# Mutations in an antibody Fv designed against a DUF2442 protein

The target is a DUF2442 domain-containing protein from Bacillota, possibly represented here by a single domain. Its site spans strands, helices and loops, mixing hydrophobic and charged side chains with accessible backbone.

Target sequence: MLRPTAVKVEAVCAYQILVEFDNGEKKYFDVEPYIQGEWYGKLRILEYFKKVTTDGFTVVWPDGQDICPDELYDLGKLVS

Starting Fv: VH: QVQLQESGAELVRPGASVKLSCKASGYTFTDYIMNWVKQRPGQGLEWIGNINPFIGKTNYNQKFKDKATLTVDKSSNTAYIQLSSPTSEDSAVYYCTRWDADLDYWGQGTTLTVSA VL: DIQLTQSPALMSASPGEKVTMTCSASSSIDYLYWYQQKPRSSPKPWIYLTDNLASGVPARFSGSGSGTSYSLTISSMEAEDAATYYCQQEDYSSWTFGGGTKLELK

Predicted starting complex, target first:
């Protein structure tokens, strides 16, 4: 239960974020598959997408859209 | 101001490979996906494919995967489409477009004419 | 491999008439977009995310729909609305355009 948590995030391009975790790892994460349905549709607007922040556990957008913390870490790709 | 300046009209013979360009300015080139769209005279729009300039990932319409190759040059903020073995069916206007859901920008279009 | 079918392919309307055109998807989609194109011009974004008007689009336009059935409506036809309208869906890996509806002024 000591899964790393997101401490820093930025959008790096269309629907891709760079996430830094509390264990020092940095991972690219592809958000696009999660942009489905009305609630997440606003993330298609890149100026809104760029407003991603962290809440200390995962990444979140201003209206409250977020990513499951386990998926964020497990499906992210380490930066070489 | 966002601008997409496409290369000038091209007249080519069948089989002579051709490369069209789309030079972007007024925004961070690597932040946005670039799409390419074909429109034959008097016909509708066909999506050819796209490229993410940051990671280099491409997606193609299956109809065009053996016809078109999409690339970018990040140092010149330019996207390219190369058409292999052109035929008269490739004669069309080719648009580049920087897509964003609520606001996209389109180039002026490049007319390609393939003649015998 | 989503297919979009627009109906009708061609229609005309007199000034002041209500205009409705449709876009049907071969399977359920989340988001639909509309473009307006006039002769000798590149397409212009018109409606995004199903029902939001793009910047500069007159309030007489509206979009609606869900699942496989979508429409664009003009509450009162104006001469400047004569154009070809394309619907488009977008997913993670591809775009699909409909075949277009050409709207002419009667």

Binder residues are marked HC (heavy chain) or LC (light chain) and numbered sequentially along each chain; unmarked residues belong to the target. All structures and outcomes are computed predictions, not measurements.

## 1. HC A101V

HC Ala101, in CDR-H3, rests against Arg44 and Ile45. The valine mutant is a poorer predicted binder. It cannot be placed reliably on the target, perhaps because a branched side chain does not fit here.

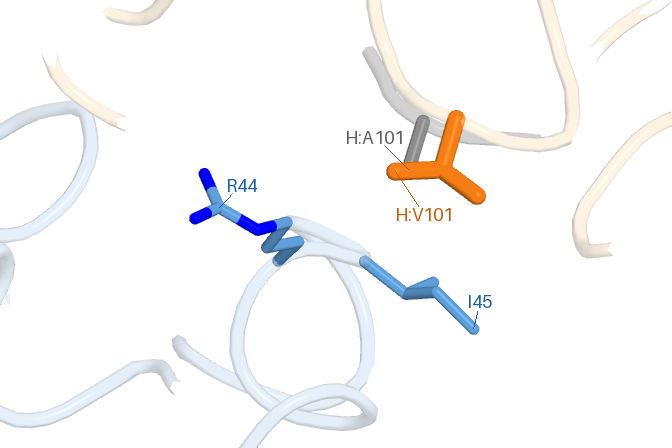
HC A101V beside Arg44 and Ile45, with the old side chain gray, the new one orange and target residues blue. Throughout, dashed lines are the polar contacts of just the one model drawn; the text goes by what most predictions agree on, which may be fewer bonds.

## 2. HC D31N

HC Asp31, in CDR-H1, forms a backbone-to-backbone hydrogen bond with Ala14 and a salt bridge with Lys50. Asparagine is predicted to be deleterious. No dependable pose emerges, but since the side chains are similar in shape, the lost charge is a plausible cause.

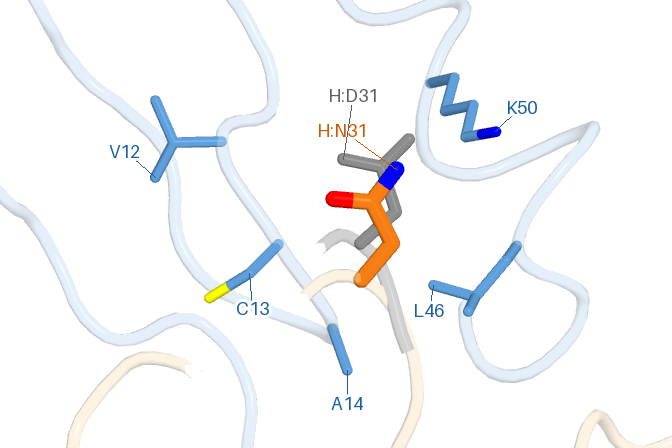
HC D31N with target Ala14, Leu46 and Lys50.

## 3. HC Y32M, HC D100V, LC Y31S

HC Tyr32 and HC Asp100 both contact Leu46, hydrogen-bonding to Glu47 and the Leu46 backbone, respectively. LC Tyr31 lies along Gln36, Gly37 and Gly41, bonding to both glycine backbones. The result is a large predicted loss. The binding mode becomes uncertain; removing aromatic and hydrogen-bonding groups together may be responsible.

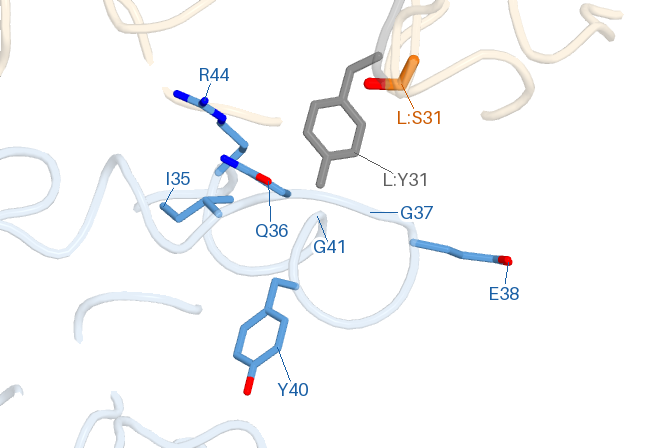
LC Y31S overlaid on the parent's pose, near Gln36, Gly37 and Gly41.

## 4. LC D30G

LC Asp30, in CDR-L1, hydrogen-bonds to the Gly37 backbone. The glycine mutant is a far better predicted binder and becomes the parent.

LC Gly30 only grazes Gly37 and Glu38, but neighboring LC Tyr31 trades its hydrogen bond to Gly37 for one to Arg44. HC Trp99 gains contact with Arg44, and LC Leu49 with Gly41. Removing the side chain probably lets the surrounding loops settle better against the target.

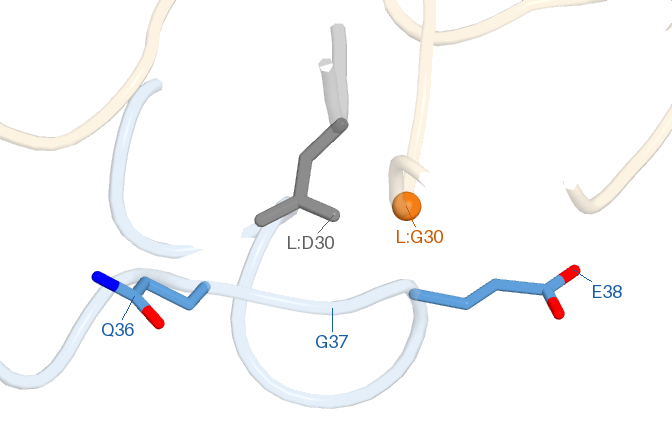
LC D30G with target Gln36, Gly37 and Glu38.

## 5. HC W99M

HC Trp99, in CDR-H3, lies against Tyr15 and Arg44. Methionine brings a predicted loss. It makes no persistent contact, and HC Asp102 leaves Ile45. New packing of LC Tyr31 against Arg44 and LC Tyr48 against Ile45 apparently fails to compensate in this mutant.

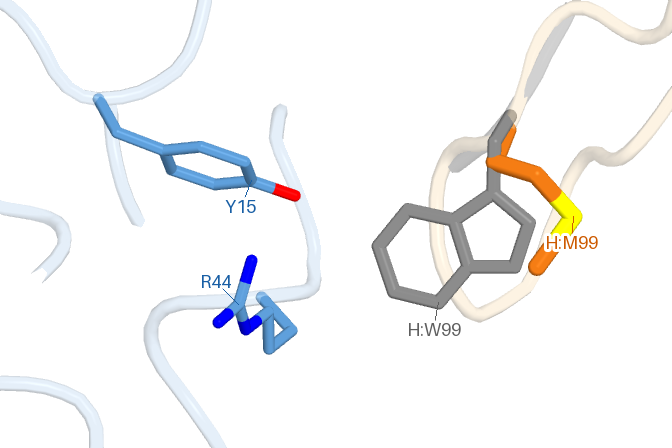
HC W99M with target Tyr15 and Arg44.

## 6. HC A101S, LC G30L, LC Y31F

HC Ala101 contacts Arg44 and Ile45, and LC Gly30 skims Gly37 and Glu38. LC Tyr31 covers Gly37 and Gly41, hydrogen-bonding to Arg44 and the Ile35 backbone. The combination is predicted to be strongly deleterious. Without a reliable pose, the missing tyrosine hydroxyl, bulky leucine and polar serine all remain possible causes.

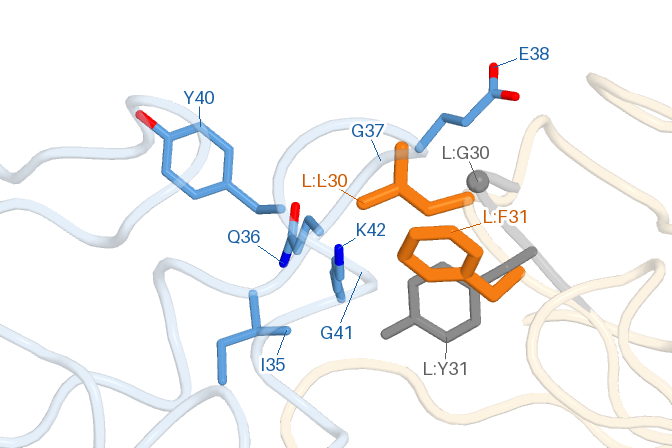
LC Y31F and LC G30L overlaid on the parent's pose, near Ile35, Gly37 and Gly41.

## 7. LC G30T

Threonine alone replaces LC Gly30, at the edge of Gly37 and Glu38. This mutant is a far poorer predicted binder, with no well-defined placement. The loop may need glycine's small size or backbone freedom.

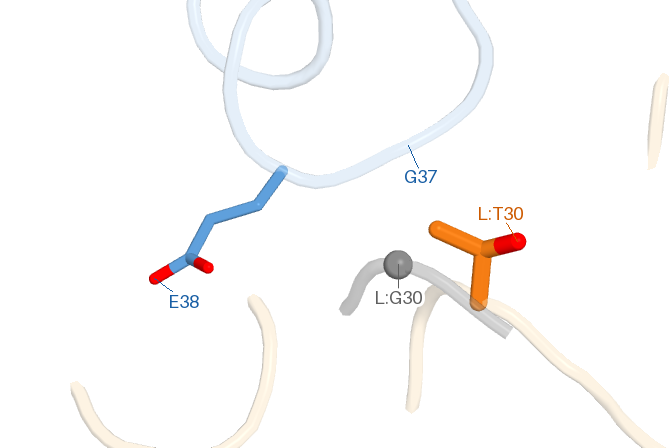
LC G30T with target Gly37 and Glu38.

## 8. HC F54W, HC A101D, LC G30E

HC Phe54, in CDR-H2, covers Val12 and Cys13, HC Ala101 meets Arg44 and Ile45, and LC Gly30 borders Gly37 and Glu38. A large predicted loss follows, and the pose is unresolved. Each mutation adds bulk, suggesting crowding, and Glu38 could also repel the new glutamate.

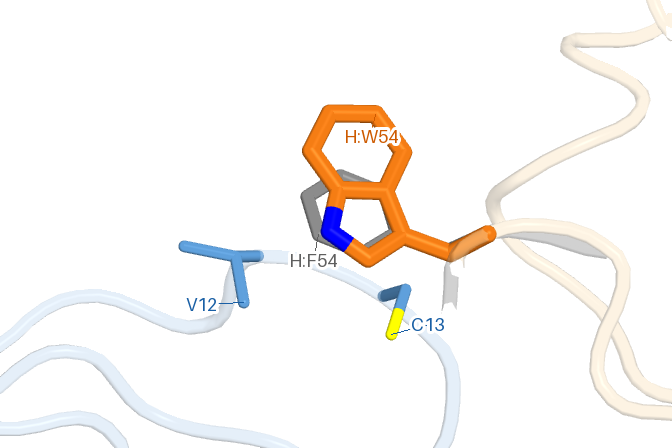
HC F54W overlaid on the parent's pose, near Val12 and Cys13.

## 9. HC D100Y, HC D102W, LC G30T

HC Asp100 contacts Leu46 and bonds to its backbone, HC Asp102 touches Ile45, and LC Gly30 brushes Gly37 and Glu38. The mutant is a much poorer predicted binder and lacks a credible pose. LC G30T alone gives a large loss, so little can be inferred about the HC mutations.

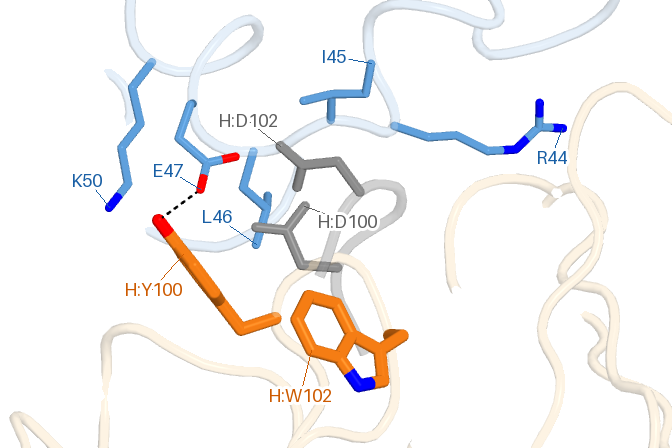
HC D100Y and HC D102W with target Arg44, Ile45 and Leu46.

## 10. HC D31G

In the current parent, HC Asp31 pairs its backbone with that of Ala14. Glycine is predicted to be deleterious. The bond persists and LC Tyr48 gains contact with Ile45, so the contacts do not explain the loss. As with asparagine, the missing charge may matter.

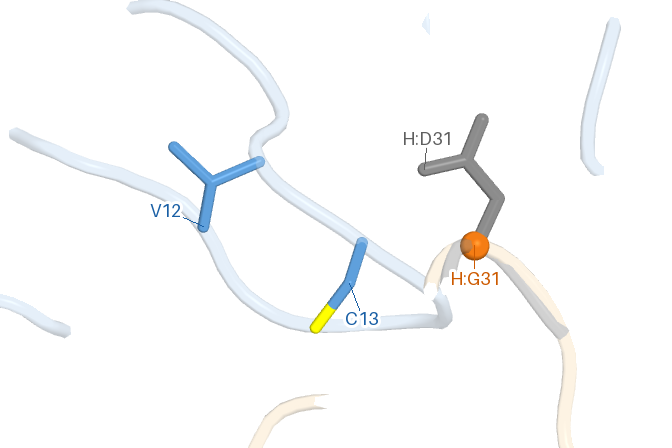
HC D31G with target Val12 and Cys13.

## 11. HC N52F

HC Asn52, in CDR-H2, lightly touches Cys13, Ala14 and Gln16. Phenylalanine produces a large predicted loss. The complex is no longer modelled with confidence, possibly because a rigid, nonpolar ring suits this partly polar spot poorly.

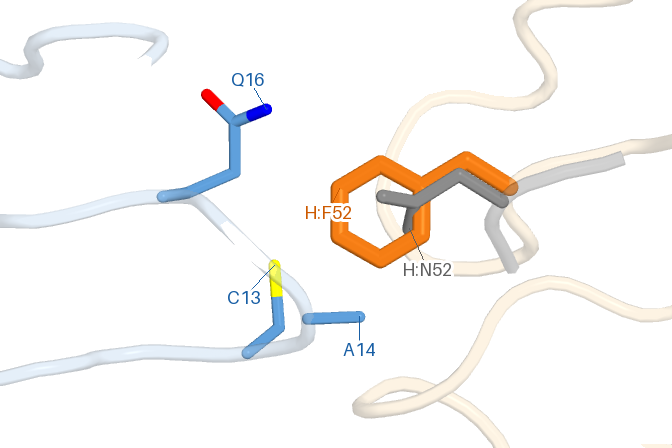
HC N52F overlaid on the parent's pose, near Cys13, Ala14 and Gln16.

## 12. HC F54M, HC D100E, LC Y31V

HC Phe54 covers Val12 and Cys13, HC Asp100 bonds to the Leu46 backbone, and LC Tyr31 engages Ile35, Gly37, Gly41 and Arg44. The mutant is a poorer predicted binder.

HC Met54 keeps only Cys13, HC Glu100 touches Leu46 without the hydrogen bond, and LC Val31 meets only Glu38. Packing elsewhere against Pro33, Arg44 and Ile45 also thins. These losses probably outweigh a new salt bridge between HC Lys57 and Glu32.

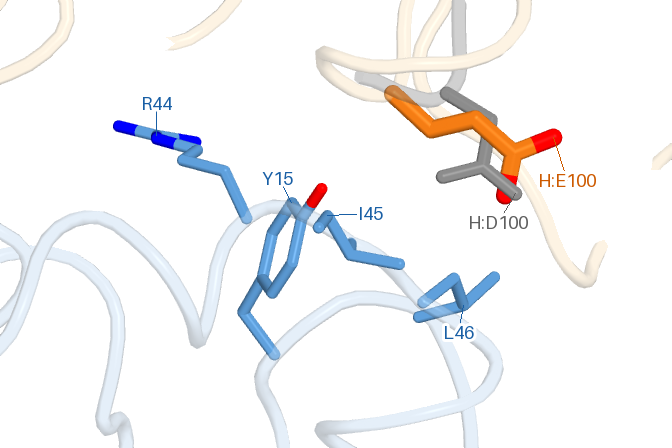
HC D100E with target Tyr15, Arg44, Ile45 and Leu46.

## 13. HC N52R, HC D100Y, LC Y92M

HC Asn52 grazes Cys13, Ala14 and Gln16, while HC Asp100 holds Leu46. LC Tyr92, in CDR-L3, contacts Pro33 and hydrogen-bonds to Gln36 and Arg44. Together the mutations give a predicted loss.

HC Arg52 forms salt bridges with target Asp30 and Glu32, and HC Tyr100 spreads over Ala14, Tyr15, Arg44 and Leu46. However, LC Met92 retains only Pro33, HC Phe54 leaves Val12, and HC Ala101 leaves Ile45. The new contacts seem worth less than those displaced.

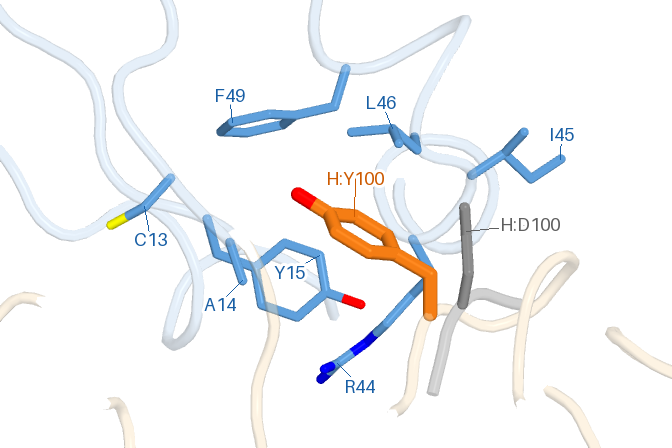
HC D100Y with target Ala14, Tyr15, Arg44 and Leu46.

## 14. HC W99Y, LC D91Q, LC S93N

HC Trp99 contacts Tyr15 and Arg44. In CDR-L3, LC Asp91 has no stable target partner and LC Ser93 hydrogen-bonds to Glu32. The combination is predicted to be beneficial and becomes the parent.

HC Tyr99 preserves the aromatic packing, LC Gln91 bonds to the Gly37 backbone, and LC Asn93 rests against Glu32. Hydrogen bonds involving backbone also form between HC Asn52 and Ala14, and between LC Tyr92 and Gln36. These added bonds may explain the gain, although no single mutation can be credited.

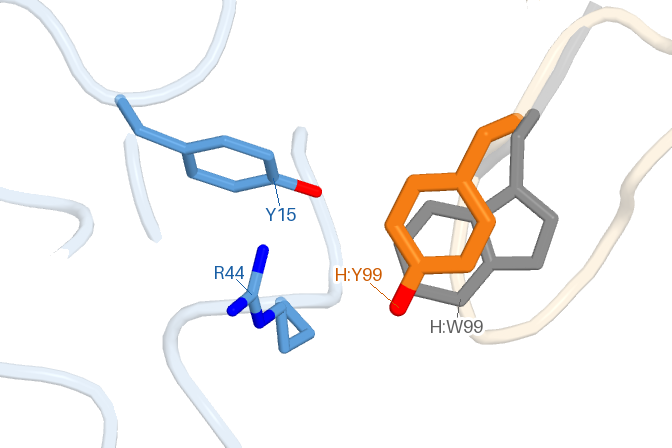
HC W99Y with target Tyr15 and Arg44.

## 15. HC A101G

HC Ala101 sits against Arg44 and Ile45, sharing a backbone-to-backbone hydrogen bond with Arg44. The glycine mutant is a poorer predicted binder. HC Gly101 makes only glancing contacts, and HC Asp100 loses its bond to Leu46. Given the valine result, a methyl group appears to fit this space best.

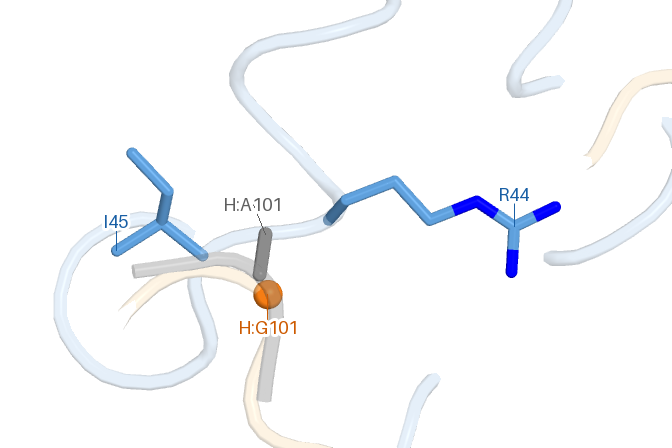
HC A101G with target Arg44 and Ile45.

## 16. HC Y99D, HC D102S, LC N93S

HC Tyr99 contacts Tyr15 and Arg44, HC Asp102 meets Ile45, and LC Asn93 touches Glu32. The mutations are predicted to be neutral overall, and the parent is retained.

HC Asp99 scarcely reaches the target, and the added bonds to Ala14, Gln36 and Gly37 disappear. HC Ser102 keeps Ile45, LC Ser93 bonds to Glu32, and LC Tyr31 and LC Tyr48 gain packing against Arg44 and Ile45, respectively. These changes may offset one another, suggesting that a ring at HC 99 is not always needed.

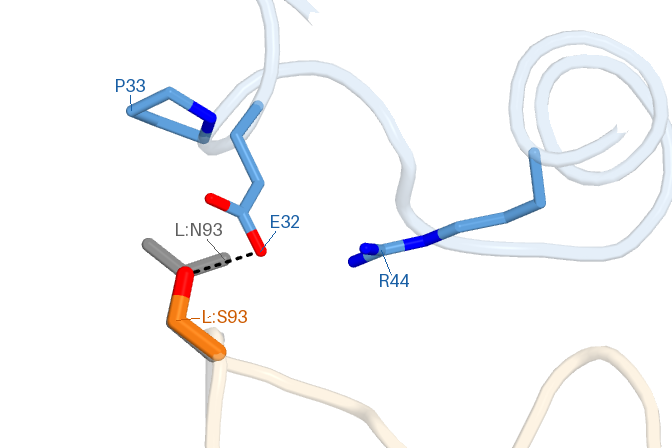
LC N93S with target Glu32, Pro33 and Arg44.

## Final design and target preferences

The best design is mutant 14, carrying HC W99Y with LC D30G, D91Q and S93N. It is a far better predicted binder than the starting Fv, with a confidently modelled interface.

Final Fv: VH: QVQLQESGAELVRPGASVKLSCKASGYTFTDYIMNWVKQRPGQGLEWIGNINPFIGKTNYNQKFKDKATLTVDKSSNTAYIQLSSPTSEDSAVYYCTRYDADLDYWGQGTTLTVSA VL: DIQLTQSPALMSASPGEKVTMTCSASSSIGYLYWYQQKPRSSPKPWIYLTDNLASGVPARFSGSGSGTSYSLTISSMEAEDAATYYCQQEQYNSWTFGGGTKLELK

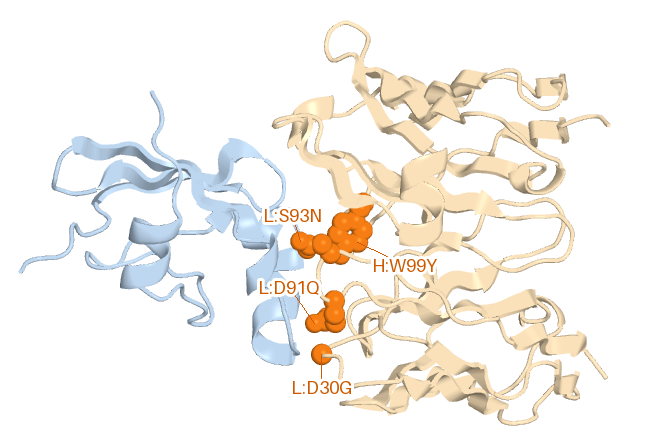
The final complex, with the target pale blue, the binder pale orange and side chains that differ from the start as orange spheres.

The predictions favor a binder that surrounds Arg44, with a hydrogen bond from LC Tyr31, a salt bridge from LC Glu90, and packing from HC Ala101 and the more replaceable HC Tyr99. Hydrophobic residues are covered by HC Phe54 at Val12 and Cys13, LC Leu49 at Ile45, and HC Tyr32 at Leu46. Polar side chains meet target backbone: HC Asn52 at Ala14, HC Asp100 at Leu46 and LC Gln91 at Gly37.

The clearest predicted preferences are glycine at LC 30, alanine at HC 101 and aspartate at HC 31. The predictions disfavor replacing these, placing phenylalanine at HC 52 or methionine at HC 99, and adding contacts at the expense of those around Arg44 and Ile45.